The surface this binder covers is a patchwork: a helix with exposed hydrophobic side chains, a short stretch of beta strand, and the largely polar loop leading into it. It belongs to a putative sulphur relay protein, TusB/DsrH, from Vibrio, and the binder is an antibody Fv.

Target sequence: MLHIIKTQSAIADAMSYVSDNDAILLVEDAVYVSNTEHSGFTHLSKSISQCYVLEADLNARGVVGFVNSNIQVVDFLGWVALTEQYQQSMTWE

Starting design: VH: QVELVQSGAEVKKPGESLKISCKGSGYDFGSRLVGWVRQAPGKGLEWMGIISLDLGPTRYSPSFQGQVTISADKSISTAYLQWSSLKASDTAMYYCARIAKGRNIHDFLYWGQGTLVTVSS VL: DIALTQPASVSGSPGQSITISCTGTSSNIGAGRPVSWYQQHPGKAPKLMIYEDSKRPSGVSNRFSGSKSGNTASLTISGLQAEDEADYYCSSSGRNPTDTVFGGGTKLTVL

Structure prediction before any mutation:
């Protein structure tokens, strides 16, 4: 399952449904949680190898330099690749 | 079963153009991403780039950005690797590969047989 | 950005176990990014032997096992056979998951 998380407030609920075979994609305002210093970051830490963040949304918010180095940063092709690899997705907002 | 069949070996001179192909066949439930990998004689594997057959976006290794063109024709399930002006250093085996299903999108499960490109004056 | 370091060669005798190392950094292997292993015989395309650190594709012998600890992934081949003589490459992703990085390769010789 691909979990697309749009908001900071949705992180805790979304992460409770993530299994070892899932991927997490942070988009829109959820990208702020990719910063290690963010209070919501601890929800991601056990699943950090499954976490992705959208570059376009980081750039739009000027926070590219604050992304935890262990989170993978995807461009448009990376987003297409994630949606092709997972037949099912769920959006959290 | 997925099969990848590449075009035949090529012998070229420096400055010539070339377009090689990788055609997929068989039943395909997996990703439609096709990667290209170079292996110079006696050397290791080098990732060149990747393309989505369906949507067409590409991503290149920094070492190959601007040096080659990766393209696709989704109607015949074919990816292409193209040079506008070959160099002797382009002499290598070229493989196409498709990724495995799952969260890891860089694992190449299906490989073509390779296309040997020889560029000599 | 990402370099994966492998020994240039390893050797072993039939029936023995050998291990090939693949060392990255705290930003890739140490961060939990999945590691894959490929076997390549001369003149042949690479074959995926291990993915996601320790999983085997269908048709790959259980003599091949993978592990990862810290910044280092390892491929272990037990019950070494003459046919295992090949080049072995580790692989992981770049920061963009569509970017593939290969290690320099390890030549395995069976004596």
């Amino acid at each position: 399952m691909l979990h697309i998380i749009k908001t900071q407030s949705a992180i805790a609920d979304a992460m409770s449904y993530v299994s070892d075979n899932d991927a997490i994609l942070l988009v829109e305002d959820a990208v702020y949680v990719s910063n290690t210093e963010h209070s919501g970051f601890t929800h991601l830490s056990k699943s950090i190898s499954q976490c992705y963040v959208l570059e376009a949304d980081l750039n739009a918010r000027g926070v590219v330099g604050f992304v935890n180095s262990n989170i993978q940063v995807v461009d448009f092709l990376g987003w297409v690749a994630l949606t092709e690899q997972y037949q099912q997705s769920m959006t959290w907002e | 079963q997925v099969e990848l069949v590449q075009s035949g070996a090529e012998v070229k001179k420096p400055g010539e153009s070339l377009k090689i192909s990788c055609k997929g066949s068989g039943y395909d439930f997996g990703s439609r991403l096709v990667g290209w990998v170079r292996q110079a004689p006696g050397k290791g594997l080098e990732w060149m780039g990747i393309i989505s057959l369906d949507l067409g976006p590409t991503r290149y290794s920094p070492s190959f950005q601007g040096q080659v063109t990766i393209s696709a024709d989704k109607s015949i399930s074919t990816a292409y690797l193209q040079w506008s002006s070959l160099k002797a250093s382009d002499t290598a085996m070229y493989y196409c590969a498709r990724i495995a299903k799952g969260r890891n999108i860089h694992d190449f499960l299906y490989w073509g047989q390779g296309t040997l490109v020889t560029v000599s004056s | 950005d990402i370099a994966l370091t492998q020994p240039a060669s390893v050797s072993g005798s039939p029936g023995q176990s050998i291990t090939i190392s693949c060392t990255g950094t705290s930003s890739n292997i140490g961060a939990g990014r999945p590691v894959s292993w490929y076997q390549q015989h001369p003149g042949k395309a690479p074959k995926l032997m291990i993915y996601e650190d320790s999983k085997r594709p269908s048709g790959v012998s259980n003599r091949f096992s993978g592990s990862k600890s810290g910044n280092t992934a390892s491929l272990t081949i037990s019950g070494l056979q003459a046919e295992d003589e090949a080049d072995y490459y580790c692989s992981s992703s770049g920061r963009n998951p569509t970017d593939t990085v290969f290690g320099g390769g390890t030549k395995l010789t069976v004596l």

H: and L: mark the binder's heavy and light chains, and residues without a prefix are the target's. Numbering is sequential along each chain and follows no antibody scheme. Each design applies swaps to the running best. All structures and outcomes here are computed predictions, with no experiment behind them.

Q: In CDR-L3, L:Pro97 rests against Tyr52, Gln72 and Val74. Does L:Pro97Phe leave binding unchanged?

A: No, predicted binding goes up sharply, and this becomes the running best. The phenyl ring meets Tyr52, Gln72, Gly78 and Leu82, while its backbone hydrogen-bonds to that of Val73. Phenylalanine probably helps by filling the space between strand and helix and by supplying the backbone NH that proline lacks. Elsewhere, the light chain gains hydrogen bonds, including L:Ser27 to Ser69, and the heavy chain loses some.

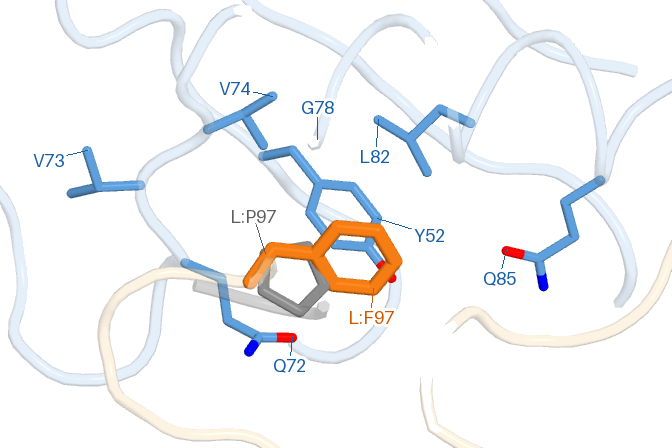
L:Pro97Phe near Tyr52, Val73 and Leu82, with the old side chain gray, the new one orange and target residues blue. Only one of the repeated predictions is pictured each time, with dashes for its possible hydrogen bonds; some don't hold up in repeat predictions, and the text doesn't count them.

Q: H:Ile50 grazes Leu77, and the L:Gly94 backbone hydrogen-bonds to Gln72. How would H:Ile50Leu + L:Gly94Leu change the interaction?

A: It would weaken it greatly, the model predicts. H:Leu50 settles against Leu77, but L:Leu94 loses the Gln72 bond, and light-chain bonds to Ser69, Asp75 and Gly78 disappear. Leucine may distort CDR-L3, though the swaps are not separated here.

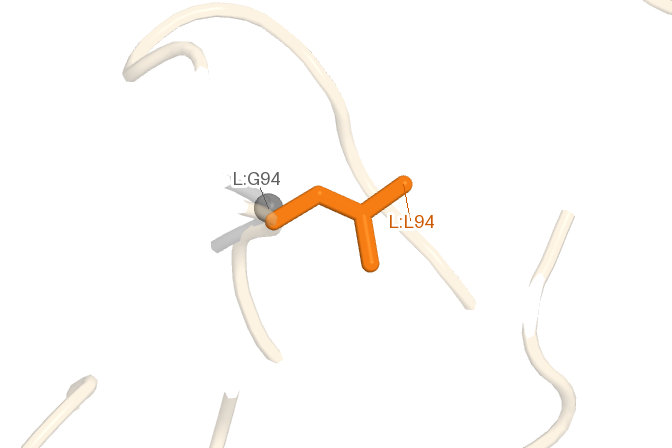
A close-up of L:Gly94Leu, with no target residue near enough to draw.

Q: In CDR-H1, H:Ser31 hydrogen-bonds to Glu84. Does H:Ser31Leu favour binding or disfavour it?

A: Neither, it seems from the prediction, so serine stays. Leucine lies against Val80, Ala81 and Glu84, while H:Leu33 loses contact with Ala81. The new packing may simply offset what is given up.

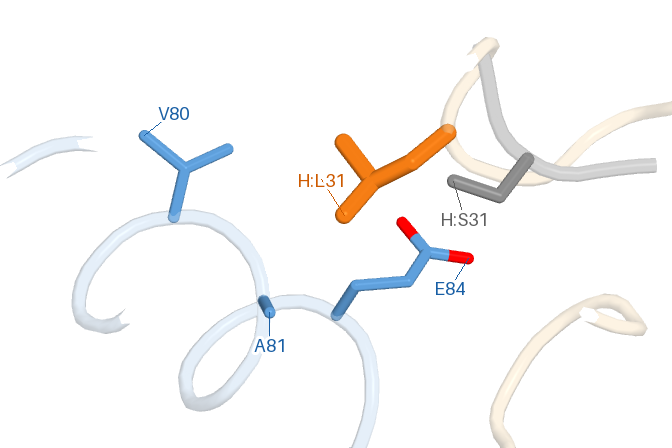
H:Ser31Leu beside Val80, Ala81 and Glu84, with the old binder laid onto the new pose.

Q: H:Leu55 contacts Phe76 and Val80, H:Ile105 meets Ala81, and L:Ala31 meets Asn70. L:Thr98 touches Leu77 and hydrogen-bonds to Asp75 and the Gly78 backbone. What does H:Leu55Tyr + H:Ile105Thr + L:Ala31Gly + L:Thr98Ile do to the interaction?

A: It tightens the modelled interaction, and all four swaps carry forward. H:Tyr55 keeps the same partners, H:Thr105 makes a backbone hydrogen bond to Gln85, L:Gly31 skims the surface, and L:Ile98 covers Leu77 and Gly78. Better hydrophobic cover of the helix may outweigh losing the L:Thr98 hydrogen bonds and H:Arg59's salt bridge to Asp75, but no single swap can take the credit.

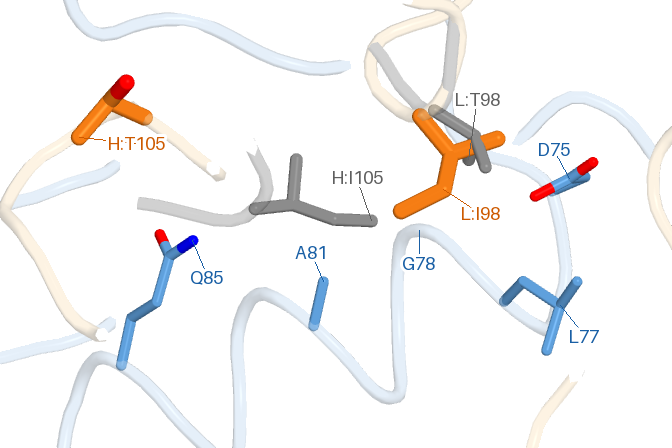
L:Thr98Ile + H:Ile105Thr with Asp75, Leu77, Gly78, Ala81 and Gln85.

Q: H:His106 only brushes Gln85, and L:Asn96 sits loosely by Glu55, Val73 and Asp75. Does H:His106Asn + L:Asn96Ile weaken or strengthen the association?

A: It strengthens the predicted association, and both swaps join the running best. L:Ile96 packs against Val73, while H:Asn106 has no lasting contact. The hydrophobic pairing is a plausible reason, although neither swap is tried alone.

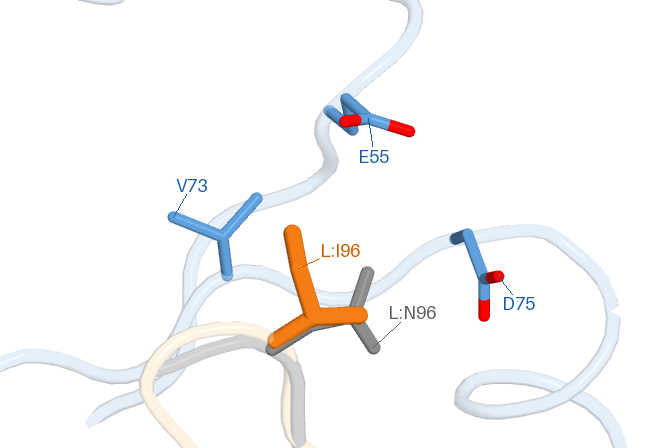
L:Asn96Ile beside Glu55, Val73 and Asp75.

Q: H:Tyr55 covers Phe76 and Val80. L:Ser93 and L:Gly94 hydrogen-bond to Gln72, and L:Arg95 to the backbones of Val67 and Val73. Does H:Tyr55Val + L:Ser93Gly + L:Gly94Leu + L:Arg95Asn leave binding unchanged?

A: No, computed binding goes down steeply. The backbone link to Val73 survives, but the Gln72 and Val67 bonds go, and H:Val55 reaches only Val80. Stripping CDR-L3 of so much hydrogen bonding probably contributes.

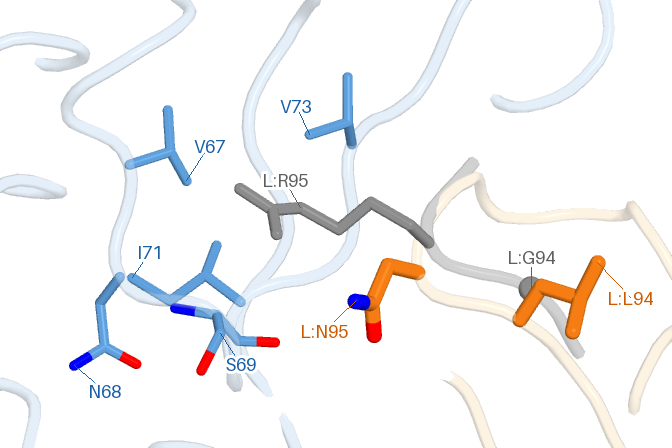
L:Arg95Asn + L:Gly94Leu with Val67, Ser69 and Val73.

Q: H:Pro57 leans on Phe76, and L:Arg33 on Gln72. How would H:Pro57Thr + L:Arg33Asn change the interaction?

A: It would be expected to weaken it considerably. H:Thr57 meets Leu77 instead, L:Asn33 has no stable contact, and the L:Ser27 bond to Ser69 breaks. Asparagine may be too short to replace arginine, and the return of the H:Arg59 salt bridge does not rescue the design.

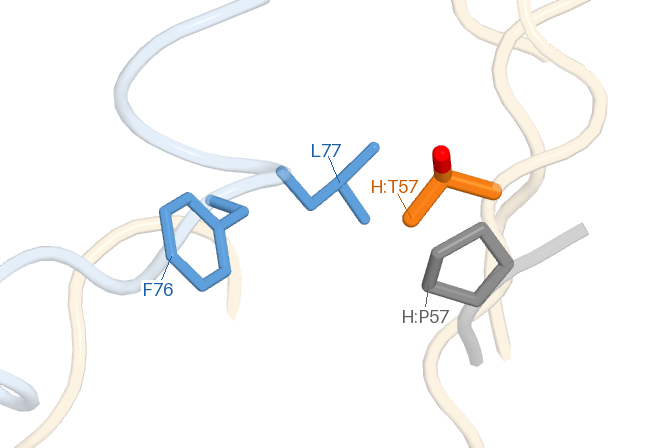
H:Pro57Thr next to Phe76 and Leu77.

Q: H:Asn106 has no regular partner on the target, while L:Ser93 hydrogen-bonds to Gln72. Does H:Asn106Tyr + L:Ser93Thr favour binding or disfavour it?

A: It strongly disfavours it in the model. The binder adopts a different pose, with L:Thr93 out of steady contact and H:Tyr106 skimming Ser69, Ile71 and Val73. Extra bulk at either position could be incompatible with the earlier fit.

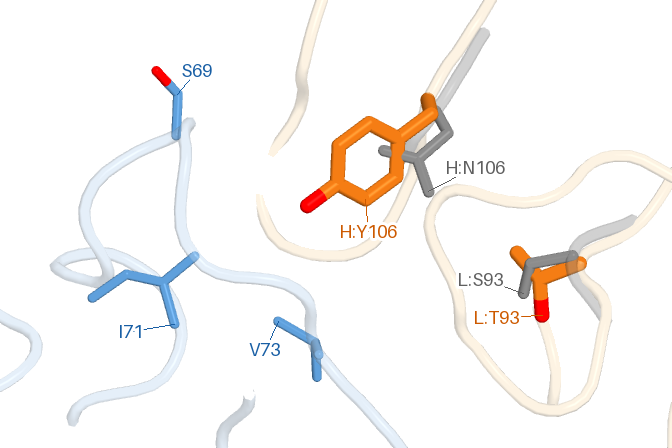
H:Asn106Tyr + L:Ser93Thr with Ser69, Ile71 and Val73, the old binder overlaid on the new pose.

Q: L:Gly94 holds Gln72 through a backbone hydrogen bond. What does L:Gly94Ser do to the interaction?

A: It loosens the predicted interaction a great deal. Serine keeps that bond, so the contacts do not explain the drop. Since both designs with leucine here also fare badly, the loop may need a backbone shape or a tight fit that only glycine allows.

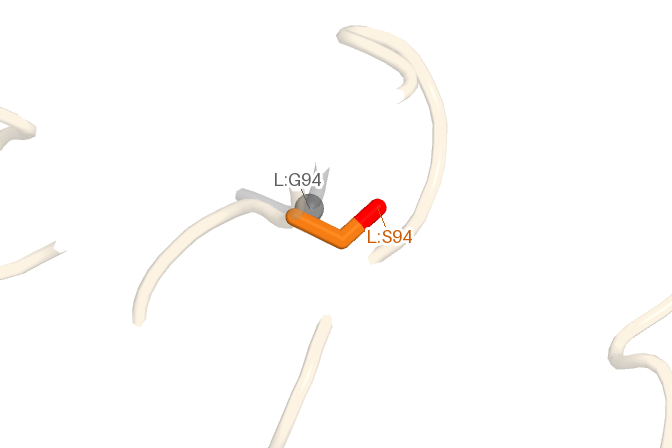
A close-up of L:Gly94Ser, with no target residue within drawing range.

Q: H:Ser31 hydrogen-bonds to Glu84, and L:Ser93 to Gln72. Does H:Ser31Arg + L:Ser93Leu weaken or strengthen the association?

A: It greatly weakens the computed association. H:Arg31 bonds to the Ala81 backbone and forms no salt bridge with Glu84, while L:Leu93 touches Gln72 without a hydrogen bond. Losing the H:Ser31 bond is tolerated with leucine, so suspicion falls on L:Leu93 or on arginine's size and charge.

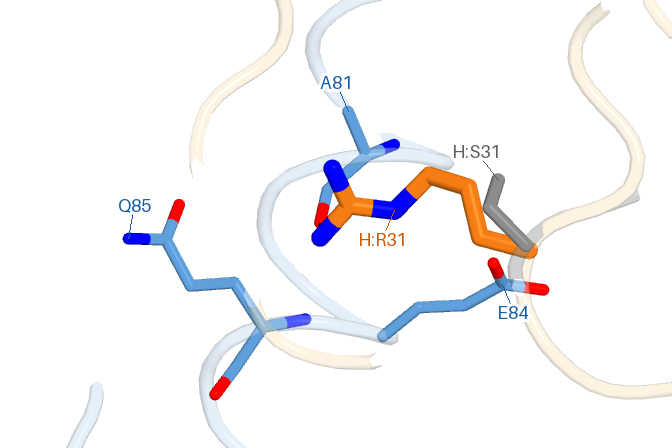
H:Ser31Arg near Ala81, Glu84 and Gln85.

Q: H:Gly102 grazes Glu84 and Gln85, and L:Gly32 grazes Ser49. L:Phe97 sits among Tyr52, Gln72, Val74, Gly78 and Leu82 and bonds to Val73, while L:Ile98 covers Leu77 and Gly78. Does H:Gly102Ser + L:Gly32His + L:Phe97Leu + L:Ile98Leu leave binding unchanged?

A: No, predicted binding falls a long way, and the pose shifts. L:Leu97 retains Tyr52, Val74 and Leu82 but loses the Val73 bond. H:Ser102 scarcely reaches the target, and L:His32 and L:Leu98 find no steady partner. A smaller anchor may seat less well, but any of the four swaps could contribute.

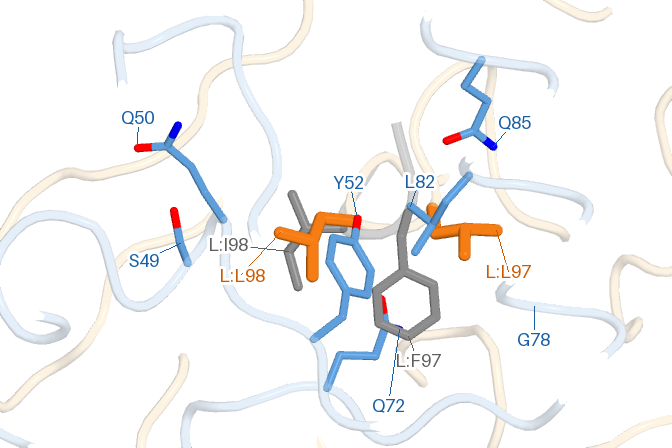
L:Phe97Leu + L:Ile98Leu with Tyr52, Gln72, Gly78 and Leu82, the old binder placed on the new pose.

Q: L:Ser26 and L:Gly32 lightly touch Asn70 and Ser49 respectively. L:Arg33 rests on Gln72, and L:Ile98 on Leu77 and Gly78. How would L:Ser26Leu + L:Gly32Leu + L:Arg33Lys + L:Ile98Val change the interaction?

A: It would weaken it substantially, by prediction. L:Leu32 gains contact with Ile48, Ser49 and Asn70, but L:Leu26 finds nothing, L:Lys33 leaves Gln72, and L:Val98 keeps only Leu77. The L:Ser27 and L:Gly94 hydrogen bonds also break, suggesting that the new CDR-L1 packing comes at the expense of the existing fit.

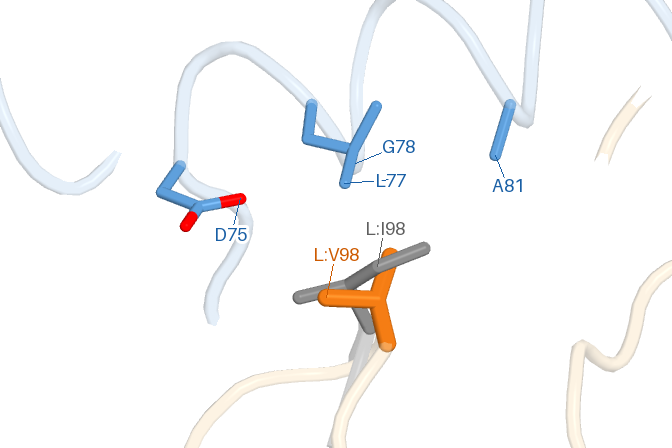
L:Ile98Val with Asp75, Leu77, Gly78 and Ala81.

Q: H:Leu33 lies against Ala81, and L:Gly32 just reaches Ser49. Does H:Leu33Ala + L:Gly32Asn favour binding or disfavour it?

A: It heavily disfavours predicted binding. The model cannot place this binder reliably, so there are no new contacts to interpret. Lost helix packing and a disturbed CDR-L1 are both possible causes.

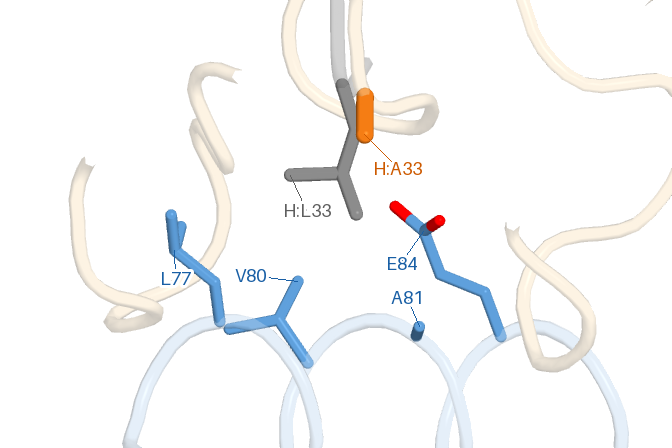
H:Leu33Ala near Leu77, Val80 and Ala81, with the variant laid onto the earlier design's pose.

Q: H:Ile50 brushes Leu77, and L:Ser27 both touches and hydrogen-bonds to Ser69. What does H:Ile50Trp + L:Ser27Leu do to the interaction?

A: It markedly loosens the modelled interaction. H:Trp50 presses on Leu77, and L:Leu27 stays against Ser69 without the hydrogen bond. L:Ser93 and L:Gly94 both lose their bonds to Gln72, so the added bulk may push the light chain out of alignment.

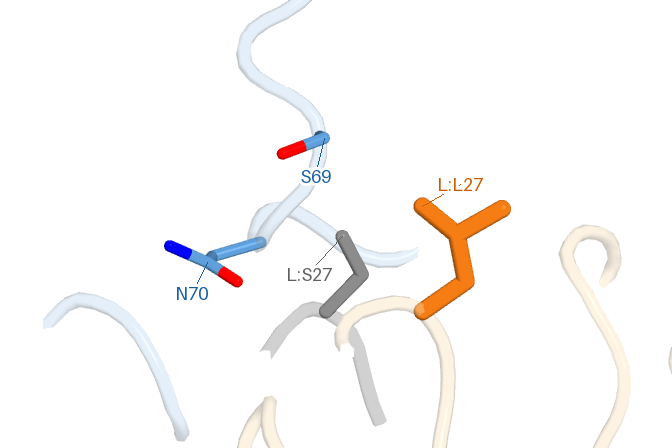
L:Ser27Leu beside Ser69 and Asn70.

Q: H:Gly102 skims Glu84 and Gln85, H:Asn104 skims Gln85, and L:Gly32 skims Ser49. L:Phe97 fills its pocket by Tyr52 and Leu82 and bonds to Val73. Does H:Gly102Lys + H:Asn104Asp + L:Gly32Arg + L:Phe97Trp weaken or strengthen the association?

A: It weakens the predicted association. L:Trp97 keeps the pocket contacts and adds Ala81, H:Asp104 hydrogen-bonds to Tyr52 and Tyr86, both new heavy-chain residues bond to Gln85, and L:Arg32 meets Asn70. However, H:Leu33, L:Ser27 and L:Arg33 lose contacts, and H:Asp54 approaches the similarly negative Glu84. Those costs may outweigh the gains.

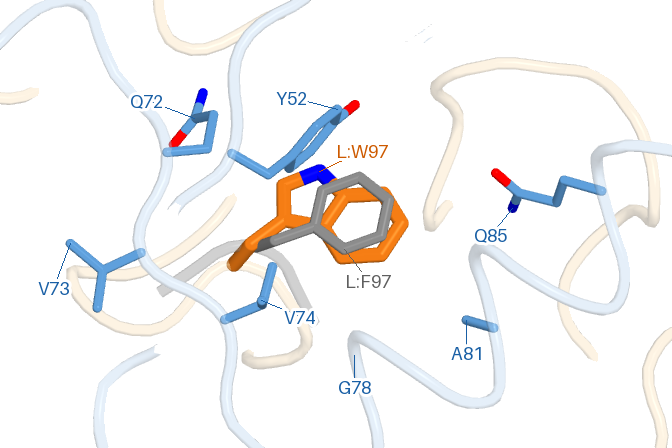
L:Phe97Trp among Tyr52, Gln72, Val74, Gly78 and Ala81.

Q: In CDR-L1, L:Arg33 lies against Gln72. Does L:Arg33Leu leave binding unchanged?

A: No, computed binding drops sharply. Leucine still touches Gln72, but the L:Ser27 bond to Ser69 is lost, as in the designs with asparagine or lysine here. Arginine's long side chain and guanidinium group may help hold the loop in position.

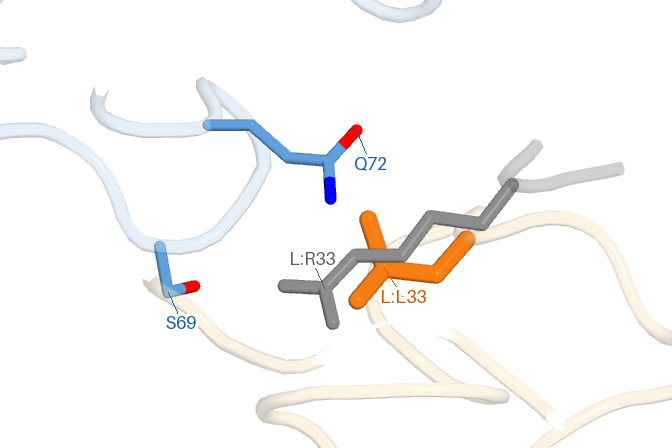
L:Arg33Leu with Ser69 and Gln72.

The overall best design carries H:Leu55Tyr + H:Ile105Thr + H:His106Asn + L:Ala31Gly + L:Asn96Ile + L:Pro97Phe + L:Thr98Ile. It is predicted to bind far better than the start, with a confidently modelled interface.

Final design: VH: QVELVQSGAEVKKPGESLKISCKGSGYDFGSRLVGWVRQAPGKGLEWMGIISLDYGPTRYSPSFQGQVTISADKSISTAYLQWSSLKASDTAMYYCARIAKGRNTNDFLYWGQGTLVTVSS VL: DIALTQPASVSGSPGQSITISCTGTSSNIGGGRPVSWYQQHPGKAPKLMIYEDSKRPSGVSNRFSGSKSGNTASLTISGLQAEDEADYYCSSSGRIFIDTVFGGGTKLTVL

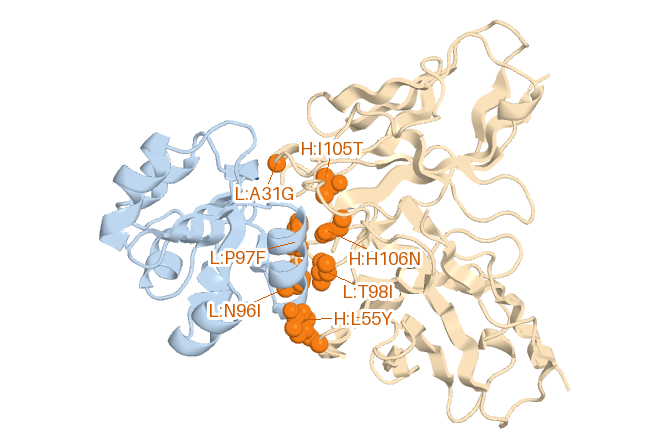
The whole final complex, with the target pale blue, the binder pale orange and side chains that differ from the start as orange spheres.

For this target, the predictions favour an interface built around CDR-L3. Its anchor is L:Phe97, an aromatic ring among Tyr52, Val74 and Leu82 with a backbone bond to Val73. Isoleucines at L:96 and L:98 appear to suit Val73 and Leu77, though each arrives with other swaps. H:Leu33, H:Tyr55 and H:Pro57 add hydrophobic cover over the helix.

Around Gln72 and Ser69, the predictions favour keeping L:Gly94 and L:Arg33, each supported by a single swap, and probably the small hydrogen-bonding side chains of L:Ser93 and L:Ser27. They argue against any side chain at L:94, against shortening L:Arg33, and against bulk that gains new contacts by disrupting this polar network.